Biochemist: The target is a head decoration protein from Negativicutes, possibly just one domain: MIRQTINGVQYDILLGGPETPVLTQNVMIASGENLKRGALMKKDTDKYSQVGTGDEAVAVLADDVDATSKDTMATVYIQGRFHREGLSVKSGDTVAAHEDELRKLGMYVTSIKK

The starting antibody Fv, numbered sequentially along each chain, is: VH: QVQLVQSGAEVKKPGASVKVSCKASGYDFELYYMHWVRQAPGQGLEWMGETFPYTDYKTYNEKFKGKATMTRDTSTSTAYMELSSLRSEDTAVYYCTIDGNEEELTDYWGQGTLVTVSS VL: DIVMTQTPLSLSVTPGQPASISCRSSQSLVDDDGDTYLEWYLQKPGQSPKLLIYKASNRASGVPDRFSGSGSGTGFTLKISRVEAEDVGVYYCFQLLETPYTFGGGTKLEIK

The predicted pose of the binder on its target:
């Protein structure tokens, strides 16, 4: 199966292309979270944590964050194009379950398989 | 250089489970989709599903949801497929294969693993 | 699901003669960028499948130029200009446009 394109530039696992510009926001990550770039994020009152089944995804984590011990500021994307292969959710959930709600907010899910 | 080496043949009774392994080498395991393909004796090829090992993002052929579970261990560069509640219809050769790229212009397949389910 | 239909089921060819295998898909295999997500595989007796053609018409590395693929949309053809003894096996078309990815039923090539 031939699906990946290599053009002499490393592709980004998360960012899916410039057709929709990224927009960022600095947010508070709730204590107890230890997350990697690409985590789908929910907002609860004024703090963000990774989505699980039934949660509403509102942002994509832009950088790794260790909030294990305390609330920690981090950057999230609130608009852009993202490879589904670079997105993550809690155990038992799926990225597919959040794609429509992300699209309504200007976050479009594509595939690295182009 | 690129190599996919699968676990050996298995003989199982109906109702048992089996876990087939596919050990990868010679490329960056996390950055290429891996697929599982089955072939019943004397029959054609059937795509079962795919995994992107970096995030363990996966898509199953609906026919095999509940039957097959694809996992991987990035520390050993090994993909796994577990088949549960085995029936005689699950007798097949199971292949792992990875996506190629447009620079190499070729594919790589494991040697296949025969799973035989019989009373 | 996209259904892939191959014809013939088998063919027997005198060495040095041409062979042609057809594949039809139940819907177009052309994506939004204009690429055609159709592949051809050969499975030689006792071996794993091996890629021959990708994106309908491009030969994989090491595939002899006597193999050619053509077609777009829903109709595809694999041609072998002069069949050799090493070409014996089962040929499969395969779509990878959308999941579940699907193979055709296969075409067995024999030498007569």
């Amino acid at each position: 199966m031939i699906r990946q394109t290599i053009n002499g530039v490393q592709y980004d696992i998360l960012l899916g292309g410039p057709e929709t510009p990224v927009l960022t926001q600095n947010v508070m990550i709730a204590s107890g979270e230890n997350l990697k770039r690409g985590a789908l994020m929910k907002k609860d009152t004024d703090k963000y944590s990774q989505v699980g089944t039934g949660d509403e995804a509102v942002a994509v984590l832009a950088d790794d964050v260790d909030a294990t011990s305390k609330d920690t500021m981090a950057t999230v994307y609130i608009q852009g194009r993202f490879h589904r292969e670079g997105l993550s959710v809690k155990s038992g959930d799926t990225v597919a379950a959040h794609e429509d709600e992300l699209r309504k907010l200007g976050m479009y899910v594509t595939s690295i398989k182009k | 250089q690129v190599q996919l080496v699968q676990s050996g043949a298995e003989v199982k009774k109906p109702g048992a489970s089996v876990k087939v392994s596919c050990k990868a080498s010679g490329y960056d395991f996390e950055l290429y989709y891996m697929h599982w393909v089955r072939q019943a004796p004397g029959q054609g090829l059937e795509w079962m599903g795919e995994t992107f090992p970096y995030t363990d993002y996966k898509t199953y052929n609906e026919k095999f949801k509940g039957k097959a579970t694809m996992t991987r261990d990035t520390s050993t560069s090994t993909a796994y497929m577990e088949l549960s509640s085995l029936r005689s219809e699950d007798t097949a050769v199971y292949y792992c294969t990875i996506d190629g790229n447009e620079e190499e212009l070729t594919d790589y397949w494991g040697q296949g693993t025969l799973v035989t389910v019989s009373s | 699901d996209i259904v892939m239909t191959q014809t013939p089921l088998s063919l027997s060819v005198t060495p040095g003669q041409p062979a042609s295998i057809s594949c039809r898909s139940s819907q177009s295999l052309v994506d939004d960028d204009g690429d055609t997500y159709l592949e051809w595989y050969l499975q030689k007796p006792g071996q794993s499948p091996k890629l021959l053609i990708y994106k309908a018409s491009n030969r994989a590395s090491g595939v002899p130029d006597r193999f050619s693929g053509s077609g777009s949309g829903t109709g595809f053809t694999l041609k072998i200009s002069r069949v050799e003894a090493e070409d014996v096996g089962v040929y499969y078309c395969f779509q990878l446009l959308e999941t579940p990815y699907t193979f055709g039923g296969g075409t067995k090539l024999e030498i007569k």

How does it sit?

Structural biologist: Every structure and outcome here is a computed prediction, with no lab measurement behind it. Binder residues carry H: or L:, and unprefixed residues are the target's. Met1 nestles among H:His35, L:Glu39, L:Phe94 and L:Leu96, while Arg3 forms salt bridges with H:Glu50 and H:Asp99. H:Tyr33, H:Phe52, H:Thr55 and H:Tyr57 surround Glu85, and L:Asp33 pairs with Lys114.

Biochemist: Would H:N101D with H:D107N bind better or worse than this baseline?

Structural biologist: Neither; predicted binding is about the same. Both CDR-H3 positions only graze the target's N-terminal stretch, before and after, so moving a negative charge between them may matter little here.

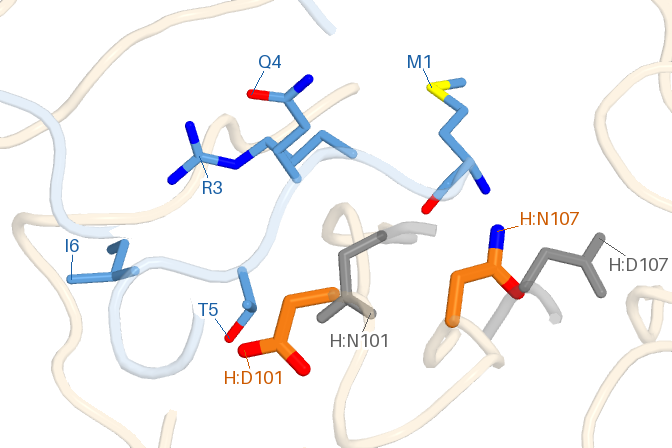
H:N101D and H:D107N near Met1, Arg3 and Thr5, with old side chains gray, new ones orange and target residues blue. These views use one predicted model apiece and draw its polar contacts as dashes; the text follows the consensus of the predictions, so the two can differ.

Biochemist: Are H:Y57V, H:E103A and L:F94H tolerated together?

Structural biologist: No, predicted affinity falls sharply. H:Tyr57 lay against Arg84 and Glu85, and L:Phe94 against Met1, while H:Glu103 had no stable contact. The variant cannot be placed reliably, so blaming the lost aromatic packing is only an inference.

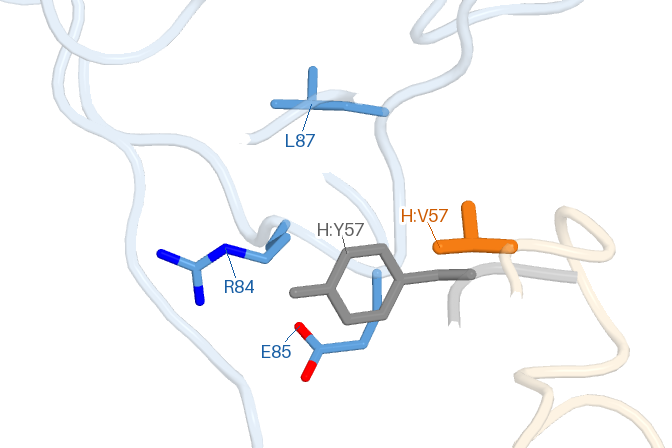
H:Y57V with Arg84, Glu85 and Leu87.

Biochemist: Is H:Y54F with H:Y57E likely to gain or lose affinity?

Structural biologist: Likely to lose a great deal. Again no trustworthy pose emerges. H:Tyr54, which rested on Ile13, sheds only a hydroxyl. I suspect H:Glu57 more, since it swaps a ring for an acid where Glu85 could repel it.

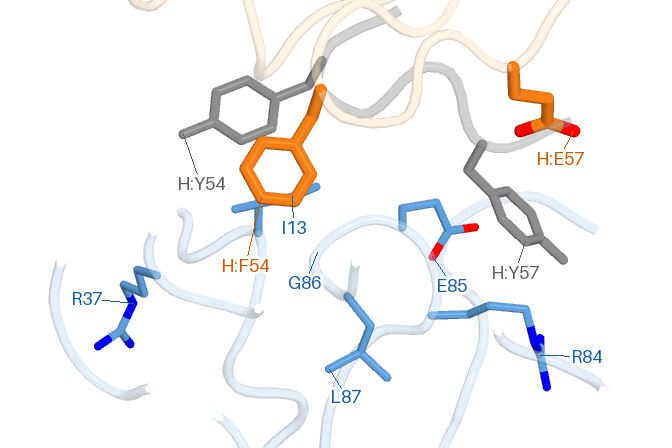
H:Y54F and H:Y57E with Ile13, Arg84 and Glu85.

Biochemist: Does H:L31H with H:Y32R enhance binding?

Structural biologist: No, modelled binding is essentially unaltered. Histidine takes over leucine's packing on Ile13, and H:32 has no steady contact as either residue. That may explain the tolerance.

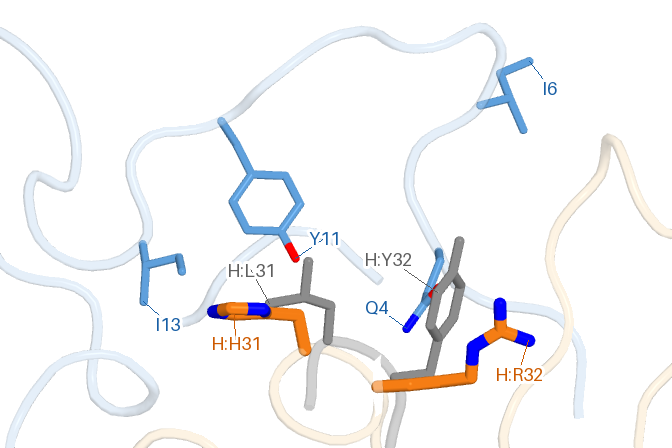
H:L31H and H:Y32R near Tyr11 and Ile13.

Biochemist: Has binding improved with H:Y32R, H:L105K and L:L96F?

Structural biologist: Yes, predicted binding improves, and all three enter the baseline. L:Phe96 keeps leucine's contacts with Met1 and Arg3, and adds packing and a backbone hydrogen bond to Lys114. H:Arg32 still has no steady partner, and H:105 still just brushes Ile2. A larger ring spanning both target termini is the plausible cause, though it isn't tested alone.

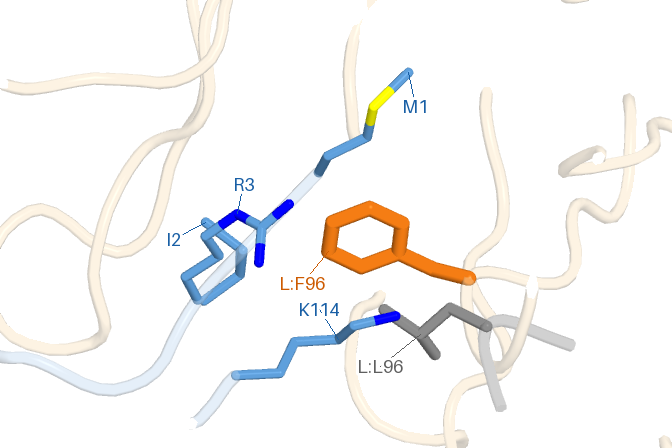
L:L96F with Met1, Ile2, Arg3 and Lys114.

Biochemist: How does the combination of H:Y57N, H:T106Y and L:Y101Q compare with the new baseline?

Structural biologist: It is predicted to bind far worse. H:Asn57 hydrogen-bonds to the Arg84 backbone but lacks tyrosine's packing, and L:Gln101 loses the hydrogen bond to Lys114. H:106 remains marginal beside Ile2. Small polar side chains seem poor substitutes for these tyrosines.

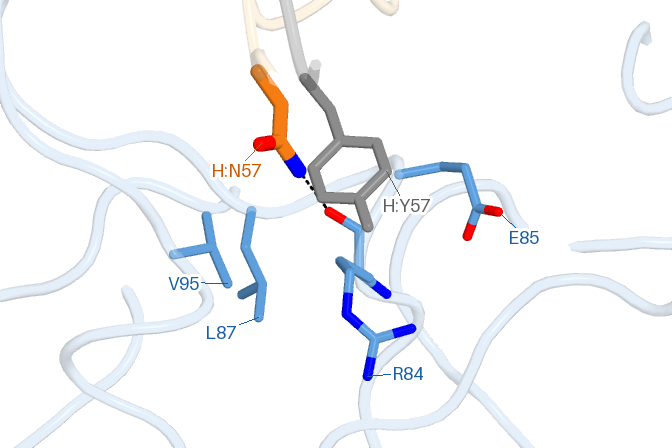
H:Y57N with Arg84, Glu85 and Leu87.

Biochemist: Can H:Y33K and L:F94W go in without costing affinity?

Structural biologist: No, the model has affinity dropping. H:Tyr33 packed against Arg3 and Glu85 and hydrogen-bonded to the latter. Lysine makes a salt bridge with Glu85 but abandons Arg3. L:Trp94 loses the Met1 contact, perhaps because it fits that space poorly.

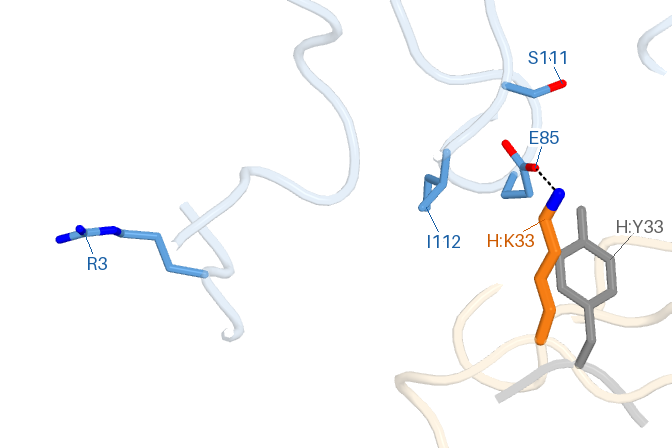
H:Y33K with Arg3 and Glu85.

Biochemist: Would you expect a gain or a loss from H:D99G, L:E39V and L:F94R?

Structural biologist: A predicted loss. H:Asp99's salt bridge to Arg3 goes, as do L:Glu39's hydrogen bonds to the Met1 and Ile2 backbone and L:Phe94's packing on Met1. None of the replacements holds a contact, and the pose shifts, probably because the N-terminus has lost its anchorage.

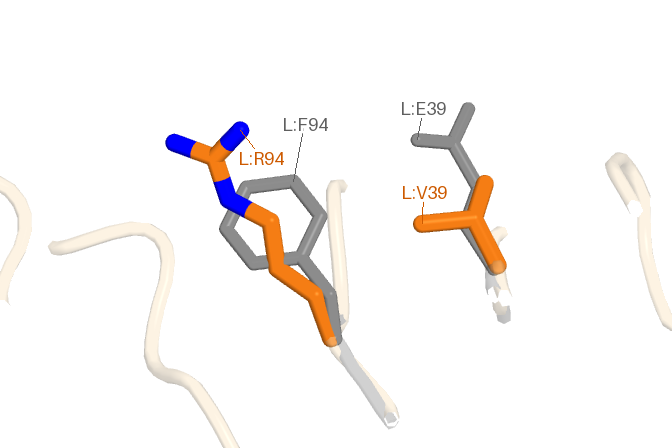
L:E39V and L:F94R, with the old binder overlaid on the new pose and no target residue near enough to draw.

Biochemist: Do H:T55Q and L:E39Y strengthen binding?

Structural biologist: No, computed binding stays level. Glutamine trades threonine's hydrogen bond to the Glu85 backbone for one to the Arg37 backbone. L:Tyr39 gives up its backbone bonds to the target but still packs on Met1, so glutamate appears replaceable there.

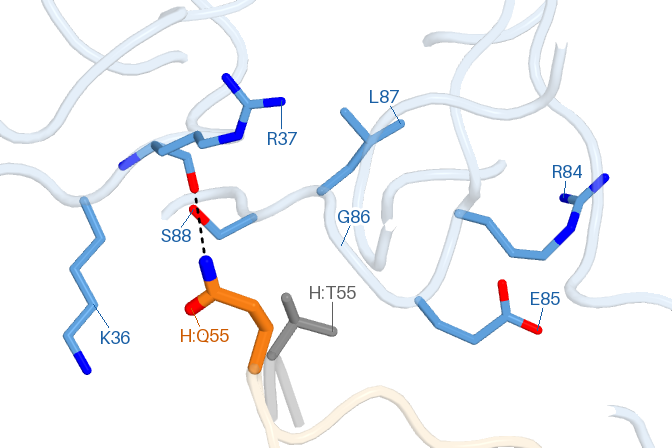
H:T55Q with Arg37, Glu85, Gly86 and Ser88.

Biochemist: Do H:E50K, H:D107E and L:Y37F improve on the baseline?

Structural biologist: No, predicted binding declines. H:Lys50 puts a positive charge beside Arg3, where glutamate made a salt bridge, and that repulsion is my main suspect. H:Glu107 keeps the hydrogen bond to the Met1 backbone but not the packing. L:Phe37 still lies against Lys114, without tyrosine's bond to its backbone.

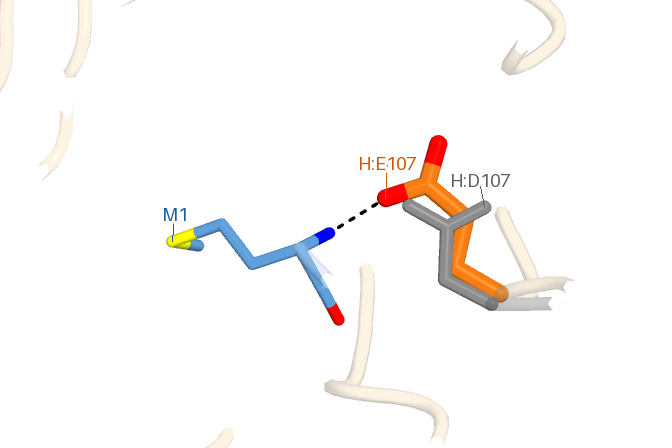
H:D107E with Met1.

Biochemist: Better or worse with H:N101L and H:E103D?

Structural biologist: About the same, by prediction. Both original residues packed on Thr5, and their replacements merely skim it, suggesting those contacts are dispensable. The H:Glu50 bridge to Arg3 also disappears without evident cost.

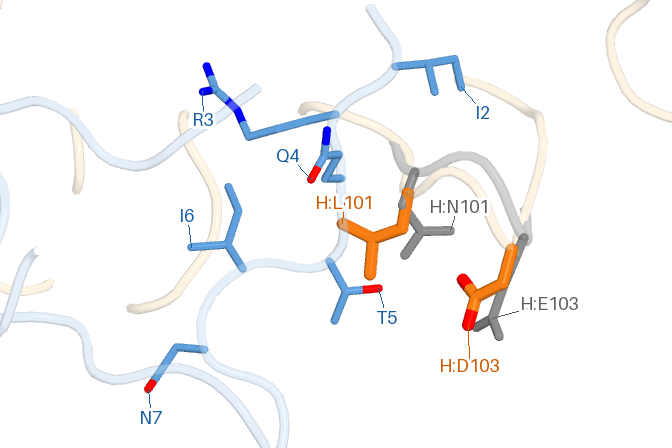
H:N101L and H:E103D along Ile2 to Asn7.

Biochemist: Does affinity survive H:Y33E, H:T106Y and L:Y37W?

Structural biologist: No, the predicted loss is large. H:Glu33 pairs with Arg3 and hydrogen-bonds to Tyr11 but leaves Glu85, roughly mirroring lysine. Either charge seems to serve just one of tyrosine's partners. L:Trp37 loses the bond to the Lys114 backbone. H:Tyr106 hardly meets Ile2, yet it also appeared in another steep decline, so I can't clear it.

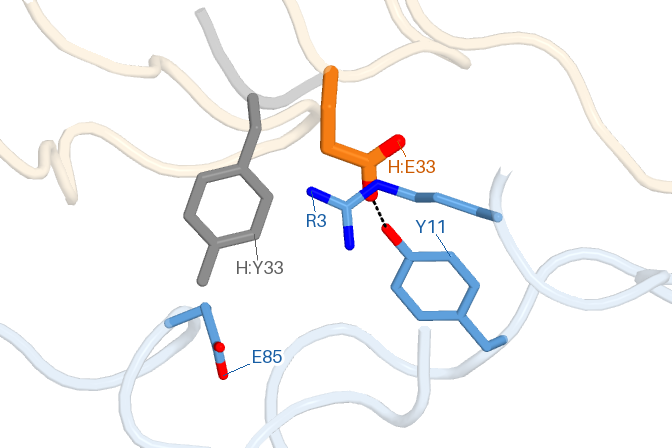
H:Y33E with Arg3, Tyr11 and Glu85.

Biochemist: Which way is affinity likely to move with H:Y33G and L:Y54F?

Structural biologist: Down, the model says. Glycine forfeits the contacts with Arg3 and Glu85, whereas L:Phe54 packs on Ile2 just as tyrosine did. That points to the missing H:33 side chain.

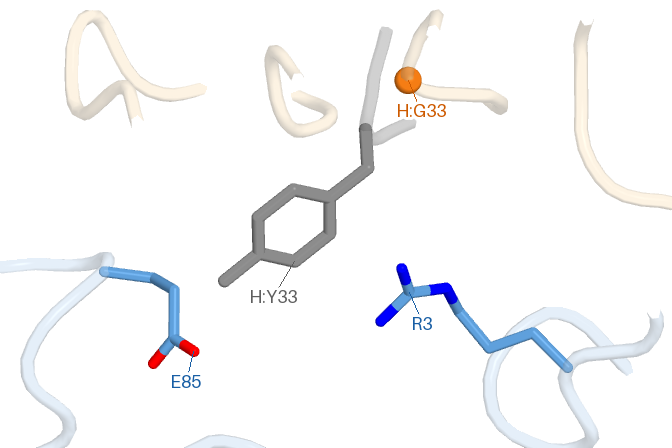
H:Y33G with Arg3 and Glu85.

Biochemist: Is binding enhanced by H:T55S with H:D107N?

Structural biologist: Yes, in the prediction, and both join the baseline. Serine keeps the hydrogen bond to the Glu85 backbone but sheds threonine's packing along Glu85 to Ser88, while neighbouring H:Tyr54 gains packing and a backbone bond to Lys36. H:Asn107 loses aspartate's bond to Met1. The smaller serine may let CDR-H2 settle differently, but the credit can't be divided.

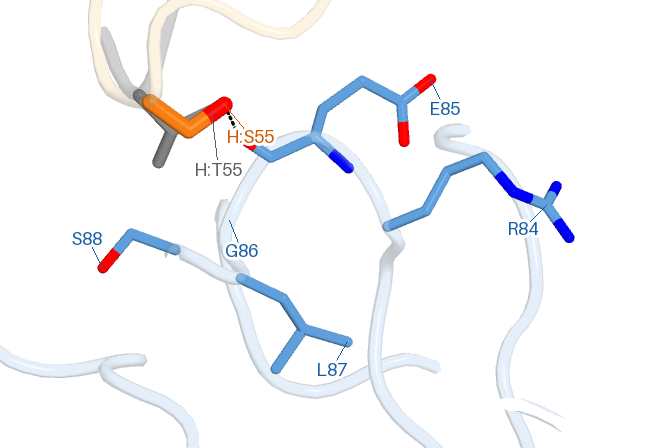
H:T55S with Glu85, Gly86, Leu87 and Ser88.

Biochemist: Compared with that baseline, does H:D56G with H:N101D improve binding?

Structural biologist: Yes, modelled binding improves, and both are kept. H:56 has no steady contact either way, and H:Asp101 packs on Thr5 as asparagine did. H:Ser55 gains packing on Gly86, while H:Glu50 loses its bridge to Arg3. The contacts don't really explain the gain, though glycine might ease the CDR-H2 turn.

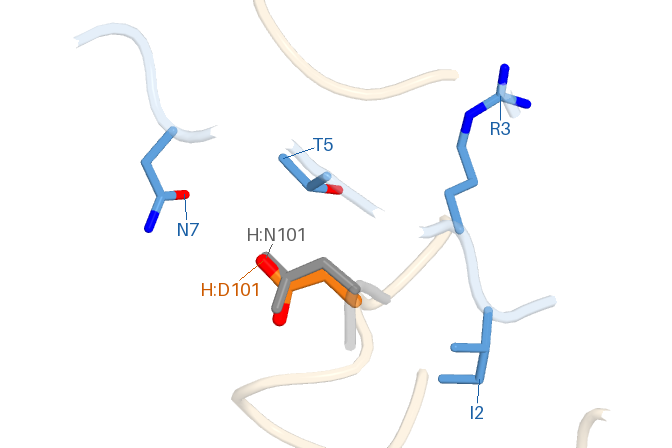
H:N101D with Arg3, Thr5 and Asn7.

Biochemist: Which design comes out best overall?

Structural biologist: That one, carrying H:Y32R, H:T55S, H:D56G, H:N101D, H:L105K, H:D107N and L:L96F: VH: QVQLVQSGAEVKKPGASVKVSCKASGYDFELRYMHWVRQAPGQGLEWMGETFPYSGYKTYNEKFKGKATMTRDTSTSTAYMELSSLRSEDTAVYYCTIDGDEEEKTNYWGQGTLVTVSS VL: DIVMTQTPLSLSVTPGQPASISCRSSQSLVDDDGDTYLEWYLQKPGQSPKLLIYKASNRASGVPDRFSGSGSGTGFTLKISRVEAEDVGVYYCFQFLETPYTFGGGTKLEIK

It is predicted to bind far better than the start, although confidence in its interface is only moderate.

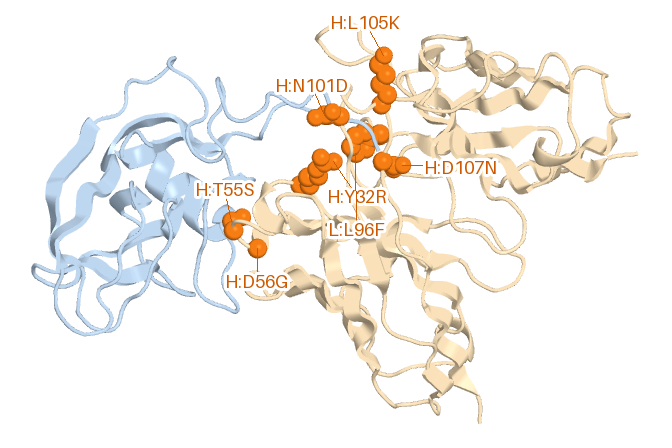
The final complex, with the target pale blue, the binder pale orange and side chains that differ from the start as orange spheres.

Biochemist: So what does this target want from a binder?

Structural biologist: The predictions favor holding both its termini and the Glu85 helix. Met1 suits phenylalanines at L:94 and L:96, with L:96 also reaching Lys114 alongside L:Tyr37 and L:Tyr101. Arg3 suits an acid at H:99. Tyrosine at H:33 spans Arg3 and Glu85, tyrosine at H:57 covers Arg84 and Glu85, and a small hydroxyl side chain at H:55 bonds to the Glu85 backbone. H:31, H:32 and H:101 look more permissive.

The predictions argue against replacing H:Tyr33, H:Tyr57 or L:Phe94, putting a positive charge at H:50, or trading broad aromatic packing for a salt bridge. Since the mutations always came in groups, each of these preferences remains an inference.